How do you grip a protein surface that is crowded with negative charge? The site on this target, a barstar family protein from Brevundimonas sp., spreads aspartates and glutamate across helices and loops, interspersed with aromatic rings. A binder has to accommodate both water-loving carboxylates and their greasy neighbors.

Our binder is a nanobody. All structures and outcomes here are model predictions, so experiments might tell a different story.

Target sequence: MPLRLEIESGKIDGLEDVHDLVAELPGLPIWFGRNLDALSELAYFVKEPLDIVLINSSALERRLGRRDYKALMSTLEDIRDSPNDDPNWQPVTLTLTPLRR

Starting nanobody: QVQLQESGGGLVQAGGSLRLSCAASGSLFEIYNTGWYRQAPGKEREFVATIYSNGEIAYADSVKGRFTISRDNAKNTVYLQMNSLKPEDTAVYYCAVVVRDYSGRRRRKRYWGQGTQVTVSS

Here is the predicted structure of the unmutated complex.
């Protein structure tokens, strides 16, 4: 079954909260870096396909500020769009839900 | 494109030391991180160590305390100092860099070196 990284904008006050969520992923090594460069390689280090879900994504820029929001989104889009032919690279989906249900 | 040159491998007795080097060259690129991986015969390639653009470092548990990664930004070169070597460290060691290439699609891409053999005899 795919791993799920759920980024709920209402629970995010900074990039450290995002890194906390990443560190909780099952099977991710404890030494995994807490920075966006490490995040960009997440699909290489997980052992299963990965679903990344941004909940209430319309609010995320307000919660992070413009600079951090752009850096995070660029990183997540690189993960989604990377045509990586490394055999360890797991499939990734990125889903944005603009408004909270 | 990015080209990688690894060097420093060889044959060493258990308890010995080696220093690996990975020099990156090429045009119009930005390095996000550089890491070392290894692959023993019949095994999958495994992570050893990486140094990120912000200077943070990560090591696999099996090498912590024995291996040290460092970087010389002036030379675009990353080093792996390998101390207290064990027969279990025998593998081909690969340098990998993650770059953004400004001459093409501008996506992050991992490039691999050709590998350097490290053999630790008992």
């Amino acid at each position: 079954m795919p791993l799920r990284l759920e980024i709920e904008s209402g629970k995010i006050d900074g990039l450290e909260d995002v890194h906390d969520l990443v560190a909780e992923l099952p099977g991710l090594p404890i030494w995994f870096g807490r920075n966006l460069d490490a995040l960009s390689e997440l699909a290489y280090f997980v052992k299963e396909p990965l679903d990344i879900v941004l909940i209430n994504s319309s609010a995320l820029e307000r919660r992070l500020g413009r600079r951090d929001y752009k850096a995070l989104m660029s990183t997540l889009e690189d993960i989604r769009d990377s045509p990586n032919d490394d055999p360890n690279w797991q499939p990734v989906t990125l889903t944005l839900t603009p408004l909270r249900r | 494109q990015v080209q990688l040159q690894e060097s420093g491998g060889g044959l060493v007795q258990a308890g010995g030391s080696l220093r690996l080097s990975c020099a990156a060259s090429g045009s119009l690129f930005e390095i996000y991180n550089t890491g070392w991986y290894r692959q023993a015969p019949g095994k999958e390639r495994e992570f050893v160590a990486t140094i990120y653009s912000n200077g943070e470092i990560a090591y696999a548990d099996s090498v912590k305390g024995r291996f040290t990664i460092s970087r010389d930004n002036a030379k675009n070169t990353v080093y792996l100092q390998m101390n207290s070597l064990k027969p279990e460290d025998t593998a081909v060691y690969y340098c990998a860099v993650v770059v953004r290439d400004y001459s093409g699609r501008r996506r992050r891409k991992r490039y691999w070196g050709q590998g350097t053999q490290v053999t630790v005899s008992s």

Numbering is sequential along each chain, with no antibody scheme, and residues belong to the nanobody unless marked as the target's. Each candidate is made from, and compared with, the best design so far, called the template.

Initially, CDR3 arginines R100, R107 and R108 form salt bridges with target D78. Y32 in CDR1 and Y52 in CDR2 rest against target D37, while framework F47 meets target W31 and F45.

Problem: What does A58I + R100H + R110L do to the starting design?

Solution: It ranks far worse, with no reliable pose. A58 in CDR2 only grazes target W31, but R100 and R110 pair with target D78 and E41, so losing their charges may be the larger cost.

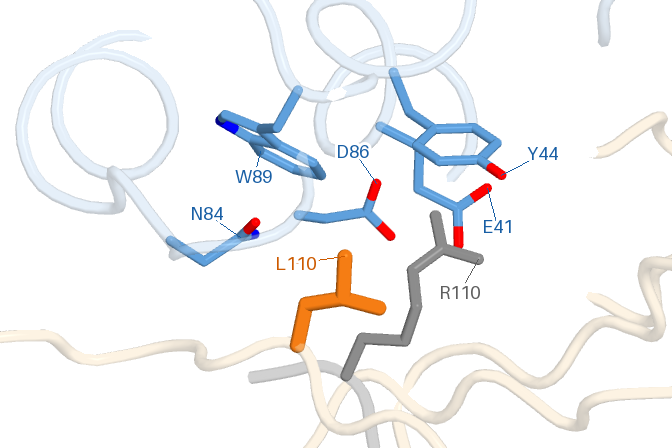
R110L near target E41 and Y44, with the old side chain gray, the new one orange and target residues blue. Here and below, any dashes link polar atoms that lie close in one sampled model; some don't hold up in repeat predictions, and the text doesn't count them.

Problem: How does Y32F + R106P + R108I fare?

Solution: The modelled interface improves greatly, making this the template. The pose shifts, and I108 trades arginine's salt bridges for packing on target D78, S82 and W89, plus a backbone hydrogen bond to that serine. P106 reaches target S82 and N84, and F32 adds target E41. Nonpolar packing seems to suit this patch, though no replacement can take sole credit.

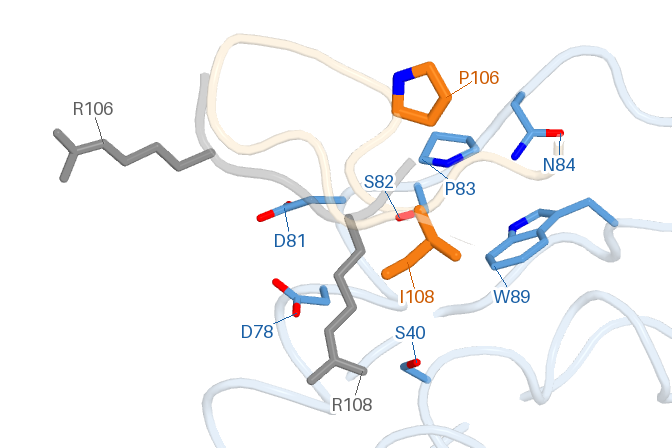
R108I and R106P near target D78, S82, N84 and W89.

Problem: What follows from Y52G + R105F + I108T?

Solution: Predicted binding is severely impaired, and the pose becomes uncertain. Glycine removes the ring lying on target D37 and A38, F105 in CDR3 cannot form a salt bridge with target D81, and threonine offers less nonpolar surface than isoleucine.

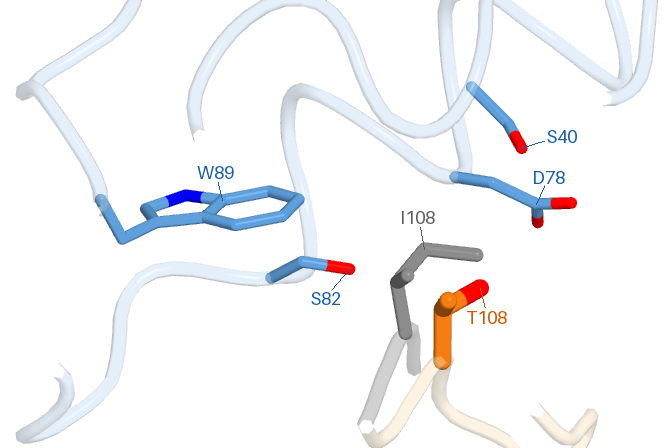
I108T overlaid on the template pose, near target D78, S82 and W89.

Problem: Where does Y102N + P106Y + I108F, all in CDR3, rank?

Solution: Far below the template. F108 packs against target S40 and D78 but no longer S82 or W89, while Y106 leaves proline's partners for target D78. Position 102 has little contact either way. The larger rings may fit this loop poorly.

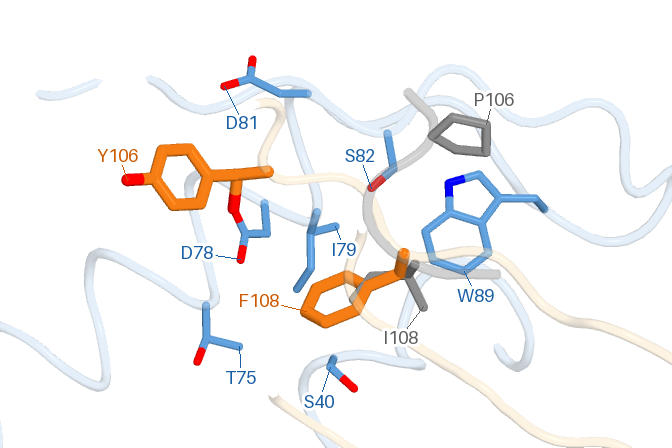
I108F and P106Y near target S40, D78 and W89.

Problem: What is the effect of E56K + Y102F + R105Q?

Solution: The modelled interface deteriorates. In CDR2, K56 loses glutamate's hydrogen bonds to the target's R34 backbone and N35, plausibly because lysine cannot accept them. Q105 gives up the salt bridge to target D81, and F102 makes no lasting contact.

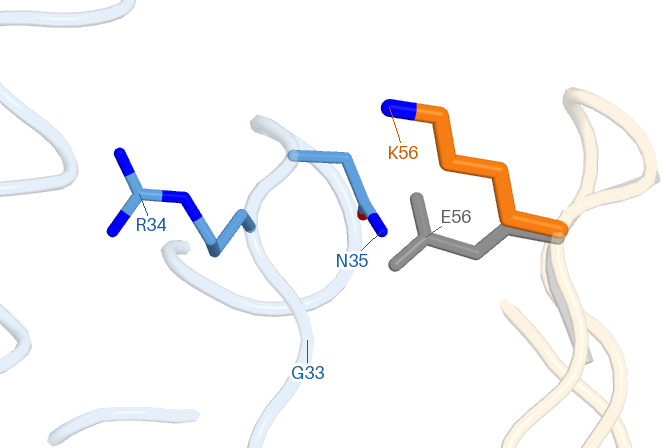
E56K beside target G33, R34 and N35.

Problem: How does E56Q + R100L + R110K compare?

Solution: This candidate ranks far worse and cannot be placed with confidence. Leucine cannot keep R100's salt bridges to target D37 and D78. The milder replacements alter the partners of target N35 and E41, so the cause stays unresolved.

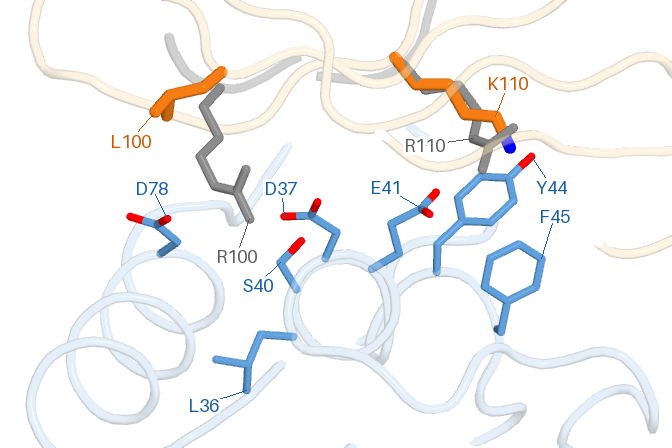
R110K and R100L overlaid on the template pose, near target D37, E41, Y44 and D78.

Problem: What happens with N54R + R100M + S103V?

Solution: It is predicted to improve binding and becomes the template. M100 packs against target D78, so salt bridges here are dispensable in this combination. R54 in CDR2 only brushes target D37, though its charge may suit the acidic surroundings. V103 makes no steady contact, while Y52 gains a hydrogen bond to the target's G33 backbone.

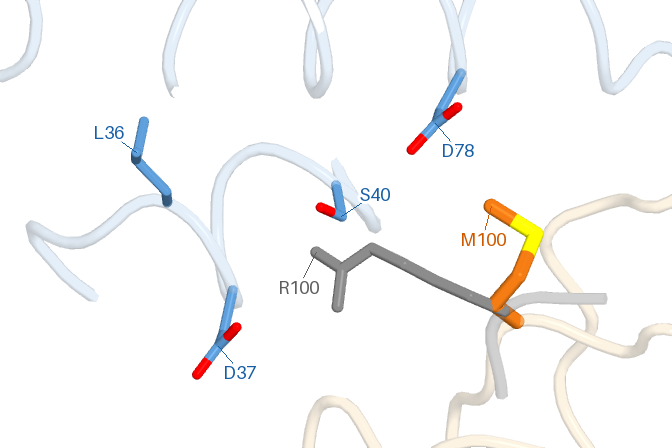
R100M near target D37, S40 and D78.

Problem: What does I57T + V98F bring?

Solution: A large drop in rank. F98 in CDR3 extends valine's contact with target E41 to Y44 and F45, but I108 stops packing on target S82 and R110 loses its backbone hydrogen bond to target Y44. Position 57 in CDR2 has no stable contact, so any effect there is probably indirect.

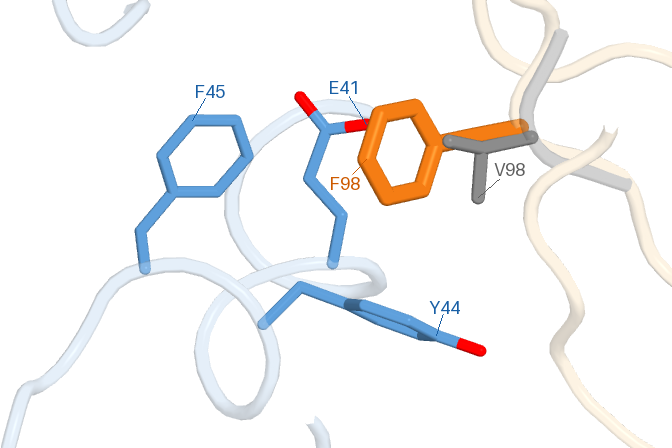
V98F beside target E41, Y44 and F45.

Problem: How does the template respond to S53R + E56Q + V98R?

Solution: The set is predicted to be highly damaging, leaving no dependable pose. Although target D37 and E41 are close, long arginines may not fit where small S53 and V98 meet them. Q56 also changes a hydrogen-bond partner of target N35.

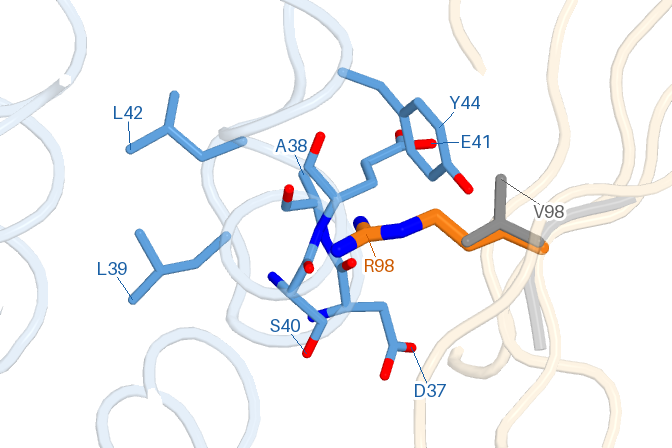
V98R overlaid on the template pose, near target E41 and Y44.

Problem: What comes of F32H + N33D + S53G?

Solution: It ranks far worse, without a convincing pose. In CDR1, N33 hydrogen bonds to target E41, which aspartate would probably repel. Histidine makes position 32 more polar, and glycine removes the hydroxyl available to target D37.

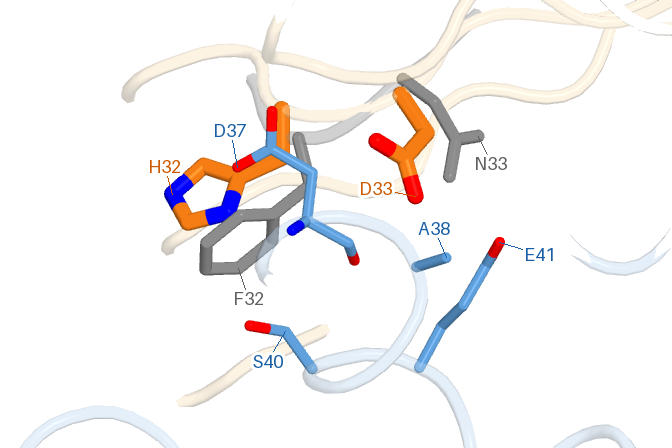
N33D and F32H overlaid on the template pose, near target D37 and E41.

Problem: Where does F32L + Y52H + I108R land?

Solution: Predicted binding suffers badly, and no clear pose emerges. Arginine puts charge back where I108 now nestles against target I79 and W89. The other replacements shrink the side chains covering target D37, so several losses may combine.

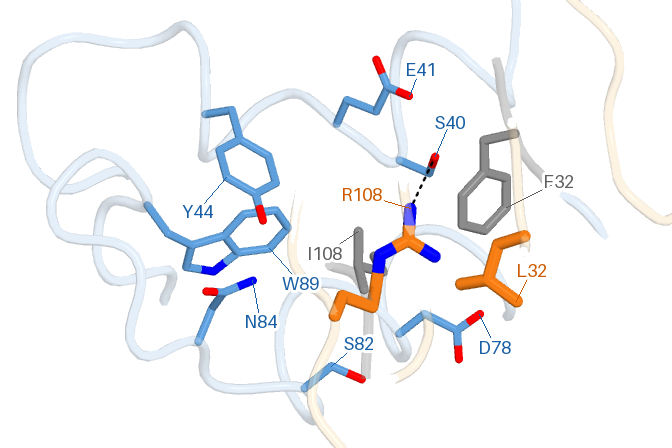
I108R and F32L near target S40, D78 and W89.

Problem: How does A58V + V98F perform?

Solution: The candidate ranks worse. V58 packs against target W31, and F98 again reaches target Y44 and F45. Yet I108's packing on target S82 and R110's backbone bond to target Y44 again disappear, suggesting that local gains come at a cost along CDR3.

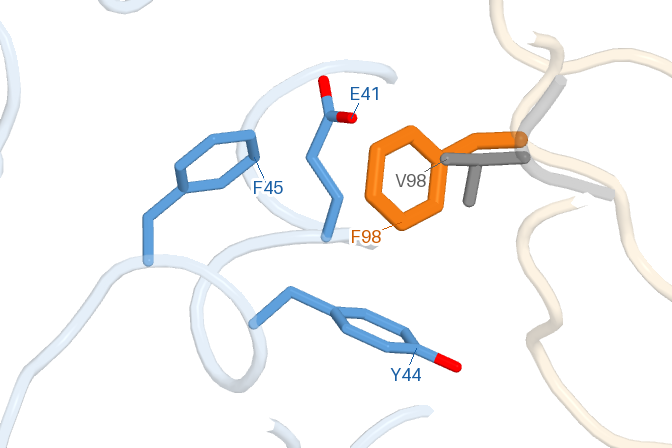
V98F with target E41, Y44 and F45.

Problem: What results from Y59M + V98K + I108Y?

Solution: It is predicted to impair binding greatly, with placement left uncertain. Y59 hardly meets target W31, so likelier causes are a charge at the packed position 98 or a bulky ring in isoleucine's niche.

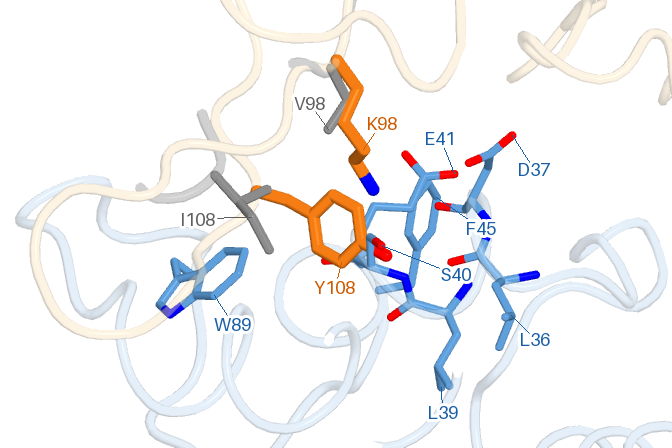
I108Y and V98K overlaid on the template pose, near target S40, E41 and W89.

Problem: What about F32Y + N33R + E56D?

Solution: This ranks far worse and yields no trustworthy pose. Arginine may be too long to replace N33 beside target E41, and aspartate too short to reach target N35. Tyrosine also restores a hydroxyl near target D37.

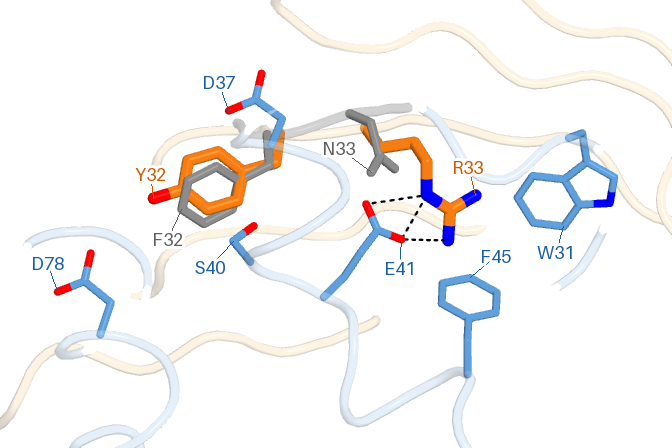
N33R and F32Y near target D37, S40 and E41.

Problem: What does F32P + I108S + R110H change?

Solution: The modelled interface deteriorates sharply. P32 loses hold of target D37 and S40, and S108 keeps only target W89 among isoleucine's partners. H110 touches target Y44 and W89 but lacks the backbone hydrogen bond. Lost packing is a plausible explanation.

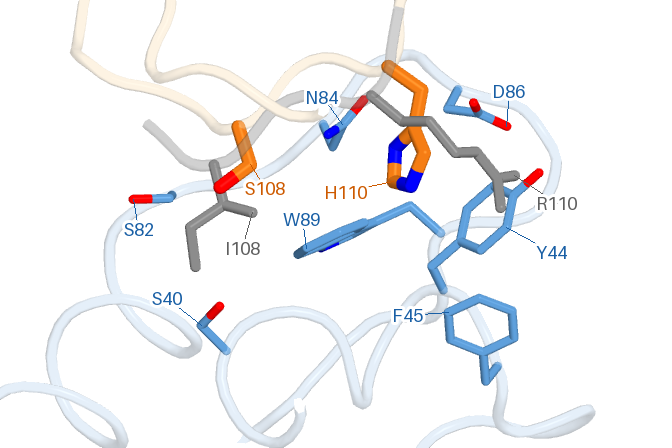
I108S and R110H near target Y44, S82 and W89.

Problem: How does R54F + R107E turn out?

Solution: It ranks far worse, with no settled pose. R54 merely skims target D37 and R107 leans on target S82, but both replacements make the nanobody more negative, which probably disfavors an acidic partner.

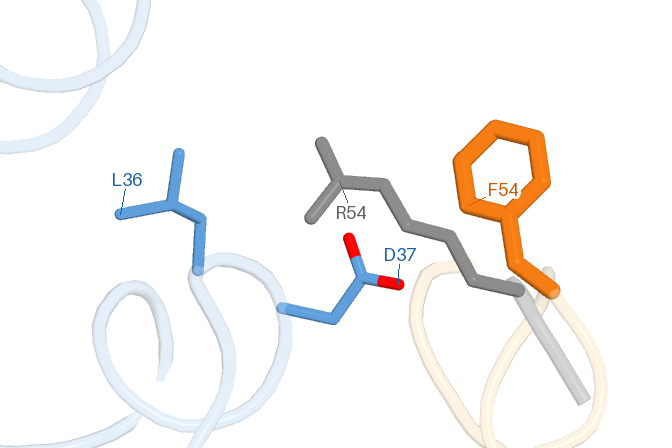
R54F overlaid on the template pose, near target L36 and D37.

Problem: What is predicted for F32L + N33S?

Solution: The pair is predicted to be tolerated, ranking about level, so the template stays. S33 preserves the hydrogen bond to target E41. L32 makes only glancing contact, perhaps offset by R54's new salt bridge to target D37.

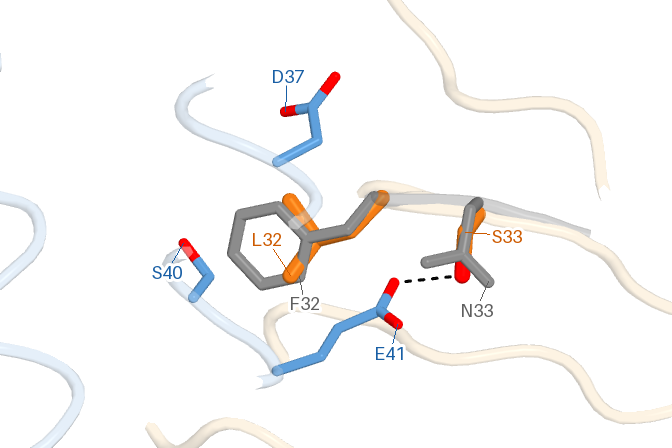
F32L and N33S beside target D37, S40 and E41.

Problem: How does N33S + V98F rank?

Solution: Better, and it becomes the template. S33 hydrogen bonds to target E41, while F98 covers target E41, Y44 and F45. This time I108 keeps its packing on target S82 and R110 its backbone bond to target Y44. The smaller serine may make room for the ring, although neither replacement is tested alone.

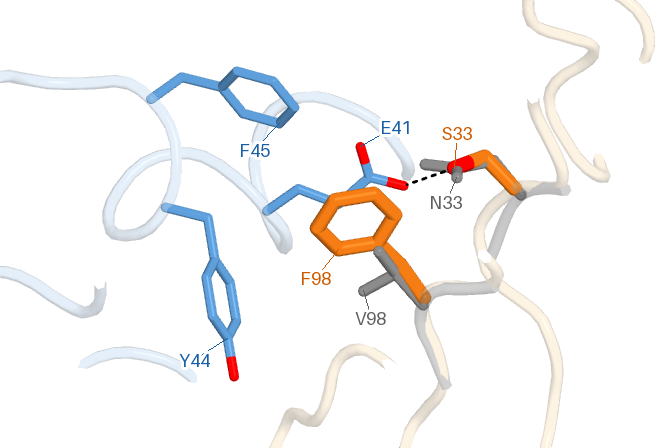
V98F and N33S beside target E41, Y44 and F45.

Problem: What does F32H + R110S do?

Solution: It is predicted to be very damaging. H32 exchanges packing across target D37, S40 and E41 for a hydrogen bond to the aspartate. S110 still holds target Y44, but the salt bridge to target D86 becomes a hydrogen bond. Either lost packing or lost charge could be responsible.

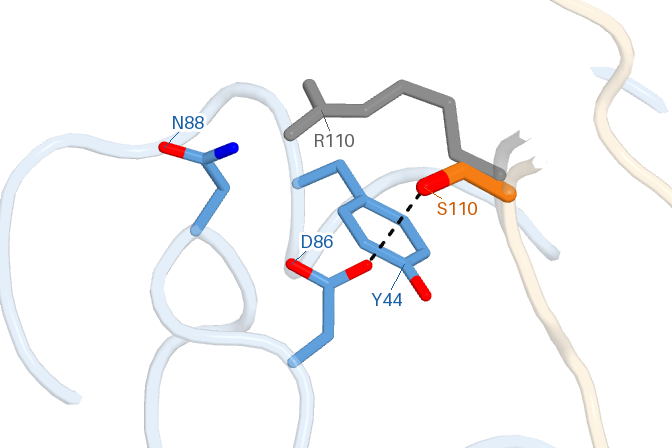
R110S near target Y44, D86 and N88.

The best design overall carries Y32F + N33S + N54R + V98F + R100M + S103V + R106P + R108I. It ranks far better than the start, with a confidently predicted interface.

Final nanobody: QVQLQESGGGLVQAGGSLRLSCAASGSLFEIFSTGWYRQAPGKEREFVATIYSRGEIAYADSVKGRFTISRDNAKNTVYLQMNSLKPEDTAVYYCAVFVMDYVGRPRIKRYWGQGTQVTVSS

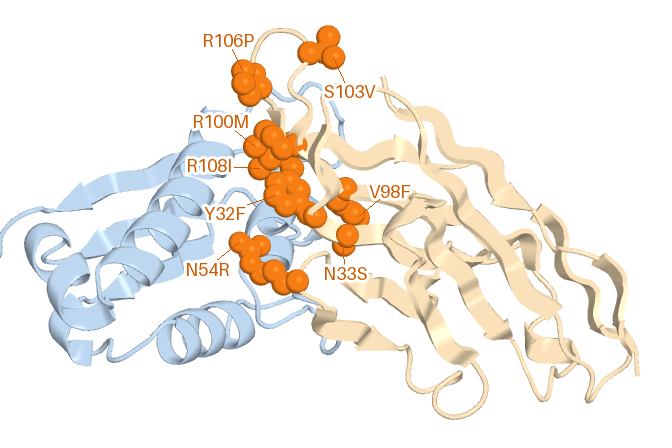
The final complex, with the target pale blue, the nanobody pale orange and side chains that differ from the start as orange spheres.

For this target, the predictions favor well-fitted nonpolar side chains despite all the acid. Branched I108 sits among target S40, D78, I79, S82 and W89, M100 lies on target D78, and F32 spans target D37, S40 and E41. F98 adds aromatic packing on target Y44 and F45, but is favored only alongside small, polar S33.

Around that packing, they favor Y52 and the hydrogen-bond acceptor E56 against the target loop from G33 to N35. Arginines at 54, 107 and 110 complete the interface by pairing with target D37, D85 and D86, respectively.

Since replacements always come in groups, the warnings are tentative. The predictions argue against replacing I108 or E56, shrinking Y52, putting histidine or proline at 32, placing charges at 33 or 98, and stripping away those arginines.